# Redesigning a minibinder for an O-methyltransferase

The target was an O-methyltransferase from Thermomonosporaceae.

Target sequence: MTASTDTAPAGAPPFAPEKVYRLSTAFWHSKMLVSASELGVFARLAEGPATAAQLADRLALRSPALPEFLDALVALGLLERDGDRYRNSAEADYYLVPGKRYYMGTYLAFVDRFMRPTWDGLADVLRTGRPQIPHPQPDGEAPQGEGEEFFEQTYADPQLQRMFVEAQDALSSEIAWELARRLDWTRWTDVVDLGGARGNVVGILLQAHPHLTGTVFDMPPLRPLFDEHMTRLGVADRASYQGGDWFADPLPSGQVLLCGHALHNWNVEQRRTVIAKAYEAVRPGGVFMVYDLMFDPDRRRLNPLLLSLAMTLSVGGSGYAAADCVTWMREAGFTDVETVALQDYDGHTVVIGHKPE

Starting binder sequence: DFRKMMKRYMRKMMYLYDKMQKSNGKKRYKYMMKMMKTFQQMQKEFKKYKKDNKDKDSSDDDDDLMKLYEKMERMFMVIMFFFFF

Backbone model:
């Protein structure tokens, strides 16, 4: 008997709501990951395999649901189980253990605690057109003590600065290795990273290409974090830091200038100013590279659209298309402007402008 | 009172954000760093308040203050995420 001739009962749906089911509970998967990281599961399993009882004791976990929690992590591919003992998957051991080179836990905690709640307001922002971060109030009285004297004590706690640069590194590491792999760096001798923070991108490029020298351009207080990170990566003898201001100071001269995840923070006039300054700082025959989650021509890539919405929900910005970046580069004088799709998970685009000889 | 102080921190943060958005160059950077410092001062005061009041039975006031602190913390963190990193 073949089932191919059977008819479905009258009134039965023609197909299951598979995408609807999957998407309706997708936040469960994210919360499983973040909760395991927060509770220290991956950190403890880096010390060696453990039973559920050993994890419960070590991490002070009292719920009878702990075995299901751990087994769900195995099903998600974050843990492995042999008999009654759990261990980190290779991916979890590499990315989710504090102290590891590519640790992502700081970024995960940030997203869950601060970004996730903004998404609860998606429908409201779409209805009202008002982002969730309050717009600055014009022309009120300055709060007491807000004059120029506040510039005297501008240095932030290094711990807070470290948190932000660690989160940035989680975003930048895969991109940096893709840049190192996808482009022919034998053509160039030096690279400047505009807004390079503690130097994760420059450091990776220098690790991948021993002939390169690199410069990070960013705000002066980040220099100690840069020095620490370049030493950790073993490239300090080929890496330099130039503290400065994107608009007030000359940009460092270089054969390759990089600008990643920065243009969306500025209006069109500011973008044009920075790109014009980059044109002047790129040596003749060199290149300026902008990378970001840029819209493709068809606007079918999900992650650039989601990043754009995340900005709209919160601070009221939006993403931009690779074609917009091409236009801005040509206006500044760059020629042979090309677009390269990286093979990173999120789907970044690099726009490369060439300065004539 | 403490609620008034937290609202002063919110106003200070909004003022600095406005100045930062209207500034280029060294002033923009300086306002960003003042936001970070202001946030850290707010964190210290909130932690002190929680420590000084952990034995008191005033759950409604604590809930409102916790919500205000979390809103300010989220505001700061999201601004920094999108505009400086």
């Amino acid at each position: 008997m073949t089932a191919s001739t059977d008819t479905a009962p009258a009134g039965a749906p023609p197909f299951a709501p598979e995408k609807v089911y999957r998407l309706s509970t997708a936040f469960w998967h994210s919360k499983m990951l973040v909760s395991a990281s927060e509770l220290g599961v991956f950190a403890r399993l880096a010390e060696g395999p453990a039973t559920a009882a050993q994890l419960a004791d070590r991490l002070a976990l009292r719920s009878p649901a702990l075995p299901e929690f751990l087994d769900a992590l195995v099903a998600l591919g974050l843990l492995e189980r042999d008999g009654d003992r759990y261990r980190n998957s290779a991916e979890a051991d590499y990315y989710l253990v504090p102290g590891k080179r590519y640790y992502m836990g700081t970024y995960l905690a940030f997203v869950d605690r601060f970004m996730r709640p903004t998404w609860d307001g998606l429908a409201d922002v779409l209805r009202t057109g008002r982002p969730q971060i309050p717009h600055p109030q014009p022309d009120g009285e300055a709060p007491q003590g807000e004059g120029e004297e506040f510039f005297e004590q501008t240095y932030a706690d290094p711990q807070l600065q470290r948190m932000f640069v660690e989160a940035q590194d989680a975003l930048s590491s895969e991109i940096a290795w893709e840049l190192a792999r996808r482009l022919d760096w034998t053509r160039w001798t030096d690279v400047v990273d505009l807004g390079g923070a503690r130097g994760n991108v420059v450091g990776i490029l220098l690790q991948a290409h021993p002939h390169l020298t690199g410069t990070v351009f960013d705000m002066p207080p980040l220099r100690p974090l840069f020095d620490e990170h370049m030493t950790r990566l073993g490239v300090a003898d080929r890496a330099s830091y130039q503290g400065g201001d994107w608009f007030a100071d000359p940009l460092p001269s270089g054969q390759v200038l990089l600008c990643g995840h920065a243009l969306h923070n500025w209006n069109v006039e500011q973008r044009r100013t920075v790109i014009a300054k980059a044109y002047e700082a790129v040596r003749p025959g060199g290149v300026f590279m902008v990378y970001d989650l840029m819209f493709d021509p068809d606007r079918r890539r999900l992650n650039p659209l989601l990043l754009s919405l995340a900005m709209t929900l919160s601070v009221g910005g939006s993403g931009y298309a690779a074609a917009d970046c091409v236009t801005w580069m040509r206006e500044a004088g760059f020629t042979d402007v090309e677009t390269v799709a990286l093979q990173d998970y999120d789907g970044h685009t690099v726009v490369i402008g060439h300065k004539p000889e | 009172d403490f609620r008034k102080m937290m609202k002063r921190y919110m106003r200070k943060m909004m003022y600095l954000y406005d100045k930062m958005q209207k500034s280029n160059g060294k002033k923009r950077y300086k306002y960003m760093m003042k936001m970070m410092k202001t946030f850290q001062q707010m964190q210290k005061e909130f932690k002190k308040y929680k420590k000084d009041n952990k034995d008191k039975d005033s759950s409604d006031d604590d809930d409102d203050l916790m919500k205000l602190y979390e809103k300010m913390e989220r505001m700061f963190m999201v601004i920094m995420f999108f505009f400086f990193f």

Every structure and outcome here came from computation, not measurement.

## Helices 1 and 2

The first step, K12D+Y29F, was predicted to be harmless but no help, so the starting design stayed. Lys12, on the binder's helix 1, had formed a salt bridge with target Glu146, whereas aspartate only brushed Pro143. (Residues numbered above 100 are always the target's.) On helix 2, Phe29 lay against Met219 and Pro221 as tyrosine had, suggesting that this contact did not need the hydroxyl.

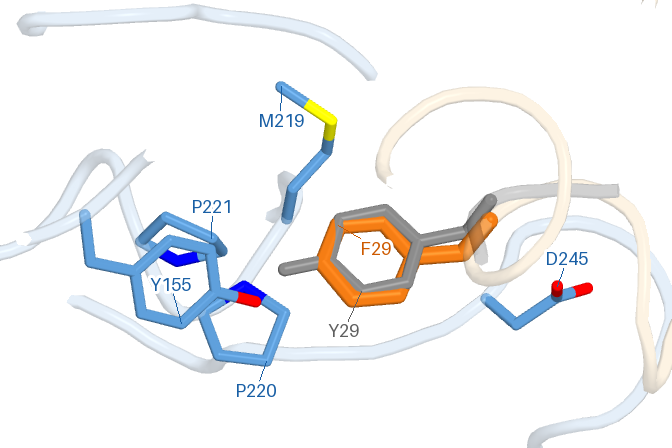
Y29F near target Met219 and Pro221, with the old side chain gray, the new one orange and target residues blue. These views use one predicted model apiece and draw its polar contacts as dashes; the description keeps to bonds found in a majority of the models.

With K12L+M33I, the design ranked about the same, and neither replacement was kept. Leucine still touched Glu146, without the salt bridge. Met33 had rested among Tyr155, Ala156, Met219 and Pro221, while the shorter, branched isoleucine just grazed Ala156 and Pro221. Apparently those losses were affordable.

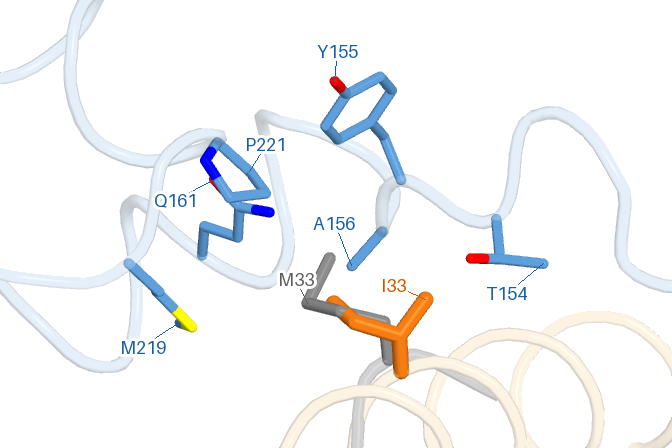
M33I among target Tyr155, Ala156, Met219 and Pro221.

## Helix 3 and the target's hydrophobic pocket

Next came V78S+F82I, which was predicted to bind worse and was dropped. On helix 3, Val78 had sat against Phe114, Met115 and Ile133, and Phe82 in a pocket lined by Met115, Ala310, Met311 and Val315. The model could not place the altered binder reliably. Lost hydrophobic packing was a plausible cause, though either replacement could have been responsible.

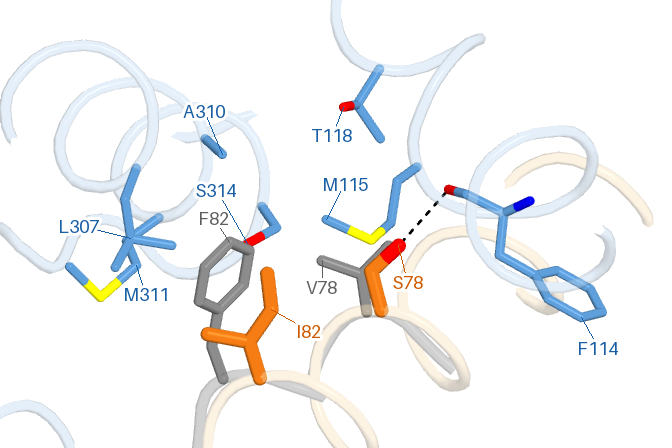
V78S+F82I near target Phe114, Met115, Ala310 and Met311.

## Contacts with the target's loops and nearby helices

K12M+D18G ranked better and became the best design so far. On helix 1, Met12 exchanged the salt bridge for packing against Pro143 and Glu146, while Gly18 gave up most of aspartate's contact with Pro136. A flexible, nonpolar chain may have suited the ring of Pro143, but neither replacement was tested alone.

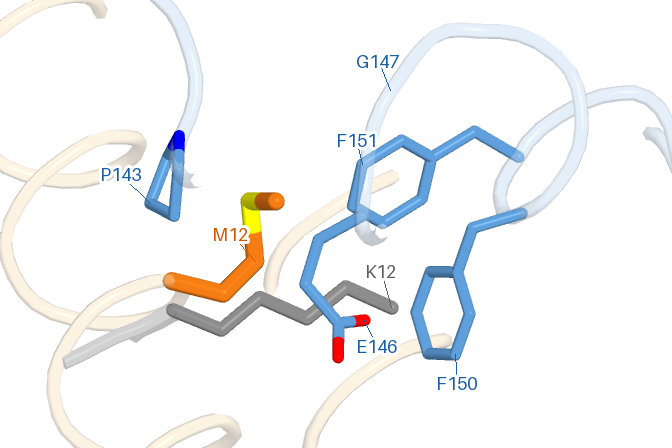
K12M beside target Pro143 and Glu146.

S23A+N24K+F76Y was predicted to destabilize the complex and was set aside. In the loop after helix 1, Ser23 had made a backbone hydrogen bond to Gln270, and Asn24 had skimmed Phe247. On helix 3, Phe76 had leaned on Leu160 and Phe164. A hydroxyl might have fitted poorly among those nonpolar neighbors, but the new binding geometry was too uncertain to tell.

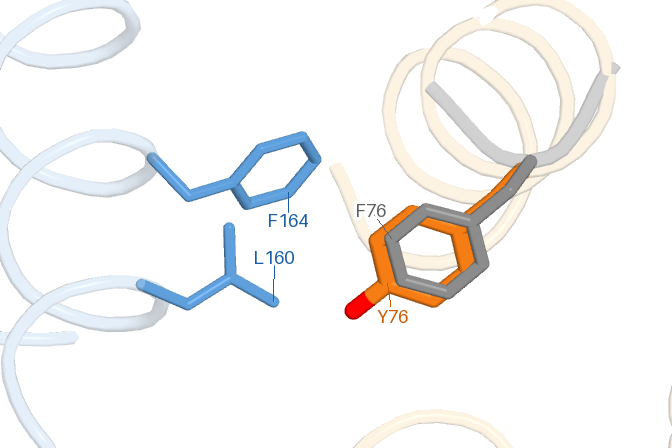
F76Y beside target Leu160 and Phe164.

The pair R8L+K27A left the ranking essentially unchanged and was not adopted. Leu8, on helix 1, reached Glu146, where arginine had held no lasting contact. Ala27, on helix 2, lost lysine's faint touch on Asp245. Nearby packing against Met219 and Pro220 also thinned, so gains and losses may have cancelled.

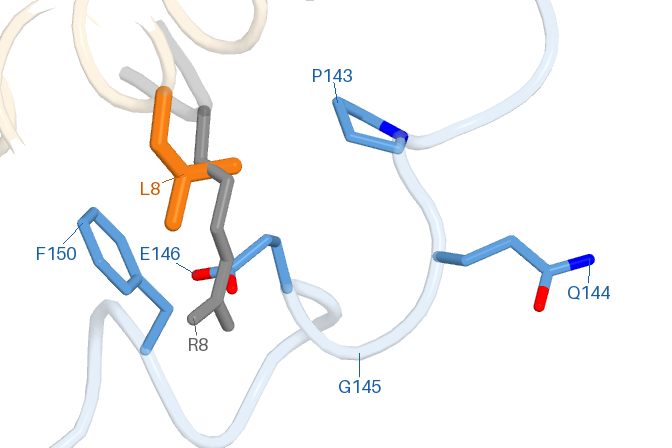
R8L near target Pro143, Gln144 and Glu146.

Y15E+T38Q+Q40N made the design less likely to bind, by the model, and was discarded. Tyr15 had stretched along Glu141, Ala142 and Pro143; glutamate hardly reached Glu141, whose like charge may have repelled it. On helix 2, Gln38 lost threonine's light contact with Phe150 and Phe151. Asn40, a carbon shorter than glutamine, still touched Asp157 but no longer hydrogen-bonded to its backbone. Any of these could have mattered.

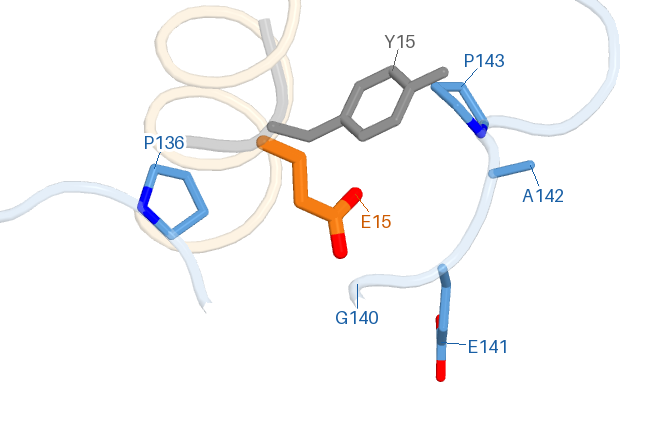
Y15E alongside target Glu141, Ala142 and Pro143.

## Helix 3, its tail and neighboring contacts

M14L+F85G was predicted to be harmless, without displacing the best design so far. On helix 1, Leu14 kept methionine's contact with Pro134 but not Pro136. At the binder's tail, Phe85 had rested on His261, and glycine made only glancing contacts there. Phe81 meanwhile picked up Tyr107 and Gln168, perhaps making up for the missing ring.

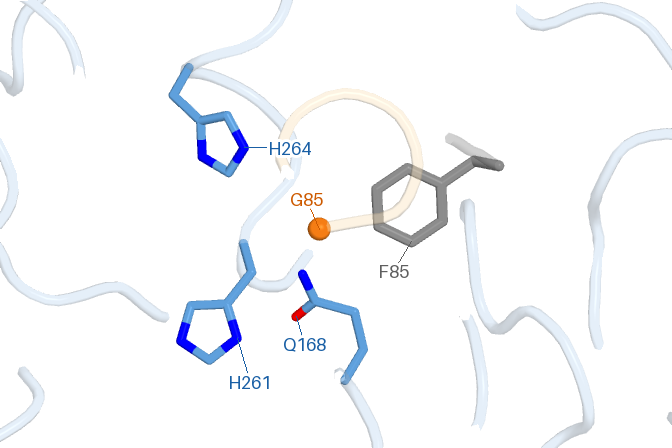
F85G near target Gln168, His261 and His264, with the old binder laid onto the new pose.

The step N24G+R74S+M80H ranked worse and went no further. Gly24 remained as loosely engaged as asparagine. Arg74 had lain across Phe114 and Pro117; serine hydrogen-bonded to the Phe114 backbone but lost Pro117. His80 met Phe164, as methionine had. Shorter reach at 74 or greater polarity at 80 could have explained the result, as could a floppier loop.

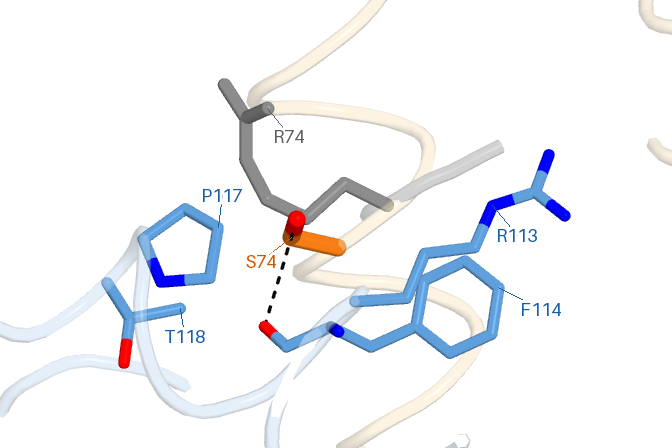
R74S beside target Phe114 and Pro117.

K37V+F82W was predicted to stabilize the complex, and both replacements were carried forward. Lys37, on helix 2, had scarcely met Thr154 and Tyr155, whereas valine nestled against Phe151, Gln153, Tyr155 and Ala156. Trp82 retained phenylalanine's pocket packing, added Leu307, and hydrogen-bonded to Ser314 and, through its own backbone, to His264. Tryptophan's larger ring system and NH donor plausibly suited a nonpolar pocket containing a serine, but the credit belonged to the pair.

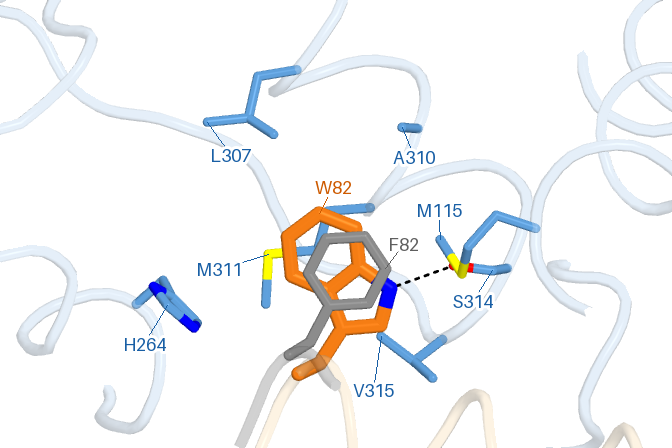
F82W among target Met115, Leu307, Met311 and Ser314.

## Helix 2 and the loop leading into it

Q41A+M80I was predicted to be harmful and was not retained. Since the previous step, Gln41 on helix 2 had hydrogen-bonded to the backbones of Phe150 and Glu152. Alanine's methyl group could not do that, and the nearby salt bridge from Lys44 to Glu152 vanished too. Ile80 preserved the contact with Phe164, so position 41 seemed the likelier cause.

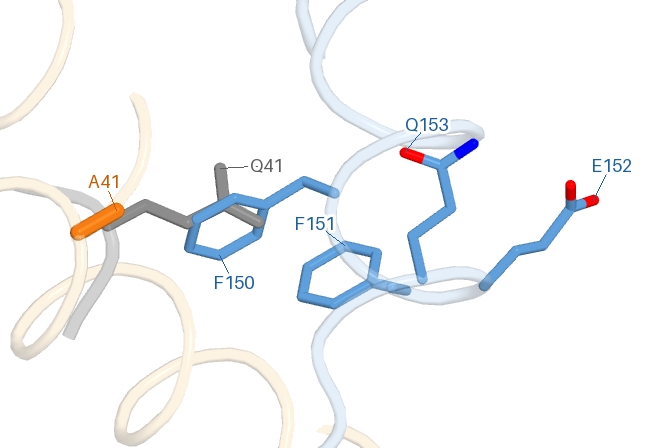
Q41A near target Phe150, Phe151 and Glu152.

With N24V+K26M+F84S, the design was predicted to bind better and became the best design so far. Val24 lost a hydrogen bond that asparagine had by then made to Gln270, but fitted against it and Phe247. Met26 kept lysine's backbone hydrogen bond to Asp245 and found nonpolar partners in Met219 and Pro220. In the tail, Ser84 traded packing against Phe164 and Met219 for a hydrogen bond to Gln168. Each new pairing made chemical sense, though their contributions were not separated.

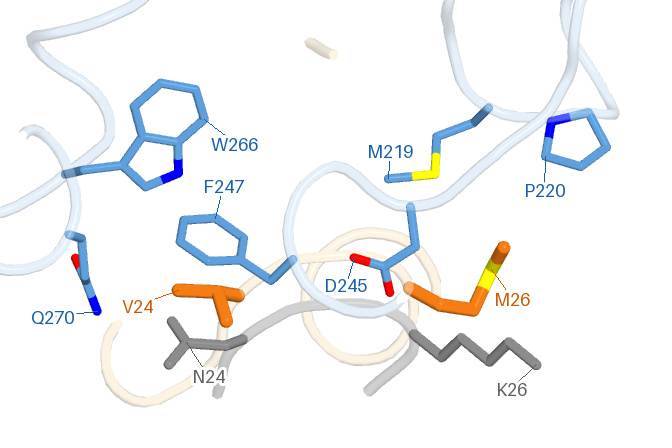
N24V+K26M near target Met219, Pro220, Asp245, Phe247 and Gln270.

## Helix 1, helix 3 and the tail

Y15W+V78L made no clear difference to the ranking and was left behind. Trp15 followed the same target loop as tyrosine, gaining a hydrogen bond to the Glu141 backbone but losing Glu146. Leu78 kept valine's partners and added Ser314. However, Met77 lost Phe110 and Trp82 lost Met115, so the extra bulk may merely have redistributed the packing.

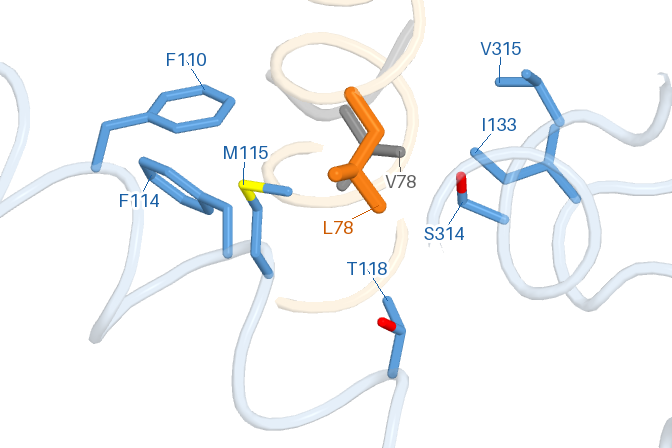
V78L among target Phe114, Met115, Ile133 and Ser314.

D62V+M75Q+F85H was about as likely to bind, by the model, and was not taken up. On helix 3, position 62 had no persistent target contact before or after, and Gln75 touched Ile133 just as methionine had. His85 gave up phenylalanine's contact with Leu222 for light touches around His261 and Asn265, again suggesting a tolerant chain end.

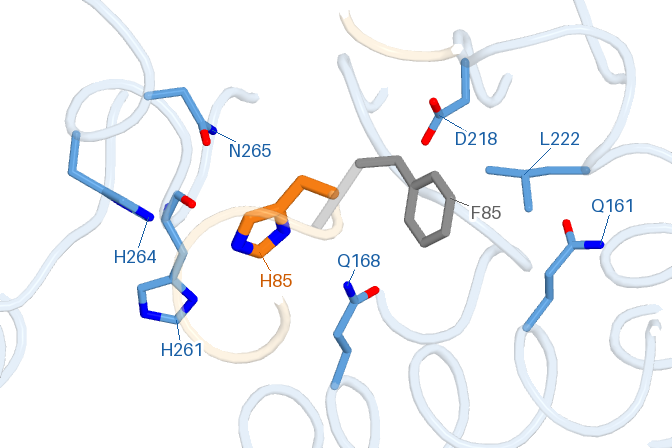
F85H near target Leu222, His261 and Asn265.

Y15W+M33Q+V78L ranked level with the best design so far, which stayed in place. Met33 by now only grazed Gln161, whereas glutamine reached Tyr155 and hydrogen-bonded to the Ala156 backbone. Trp15 bonded to the backbones of Gly140 and Glu141. Leu78 held valine's contacts, while Trp82 again lost Met115. The new hydrogen bonds may only have repaid the cost of shedding water.

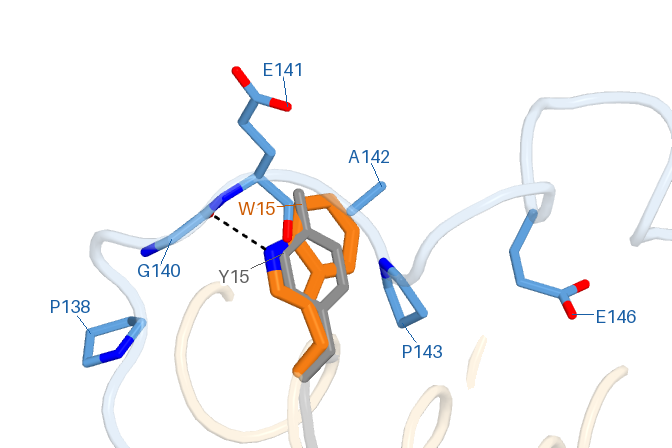
Y15W alongside target Gly140, Glu141, Ala142 and Pro143.

M80I+F85H was predicted to be neither helpful nor harmful, and was not kept. Ile80 stayed against Phe164, and His85 left Leu222 to hydrogen-bond with the His261 backbone. Tolerance of isoleucine here strengthened the suspicion that Q41A had caused the earlier setback, although the surrounding sequence differed.

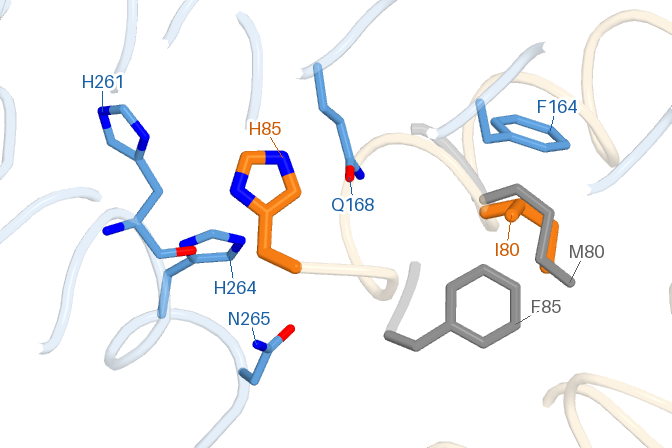
M80I+F85H near target Phe164, His261 and Asn265, with the old binder laid onto the new pose.

## The whole interface

The best design overall carried K12M+D18G+N24V+K26M+K37V+F82W+F84S. It ranked far better than the start, and its interface was predicted with confidence.

Final binder sequence: DFRKMMKRYMRMMMYLYGKMQKSVGMKRYKYMMKMMVTFQQMQKEFKKYKKDNKDKDSSDDDDDLMKLYEKMERMFMVIMFWFSF

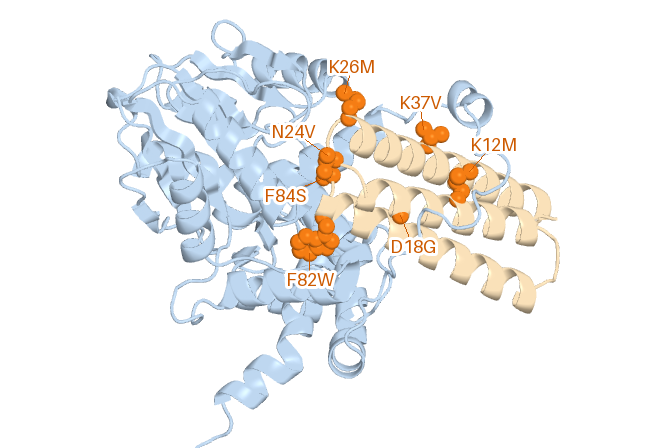
The final complex, with the target pale blue, the binder pale orange and side chains that differ from the start as orange spheres.

So what did this target want? The predictions favored a hydrophobic face on helix 3: Phe76, Met77 and Met80 against target Phe164, Val78 and Phe81 against Met115, and a large aromatic, Trp82, in the pocket beside Ser314. Around that core, they favored combinations with nonpolar side chains at binder positions 12, 24, 26 and 37. They also favored an aromatic ring at 15, a long arginine at 74, and hydrogen-bonding groups in Gln40, Ser84 and probably Gln41, although the bonds from Gln41 were absent from the final model.

The predictions disfavored combinations that made the helix 3 face smaller or more polar, put an acid at 15, or shortened the helix 2 glutamines. Positions 33 and 85 appeared forgiving, and extra hydrogen bonds did not reliably improve predicted binding. Because replacements always came in groups, each single-position preference remained an inference.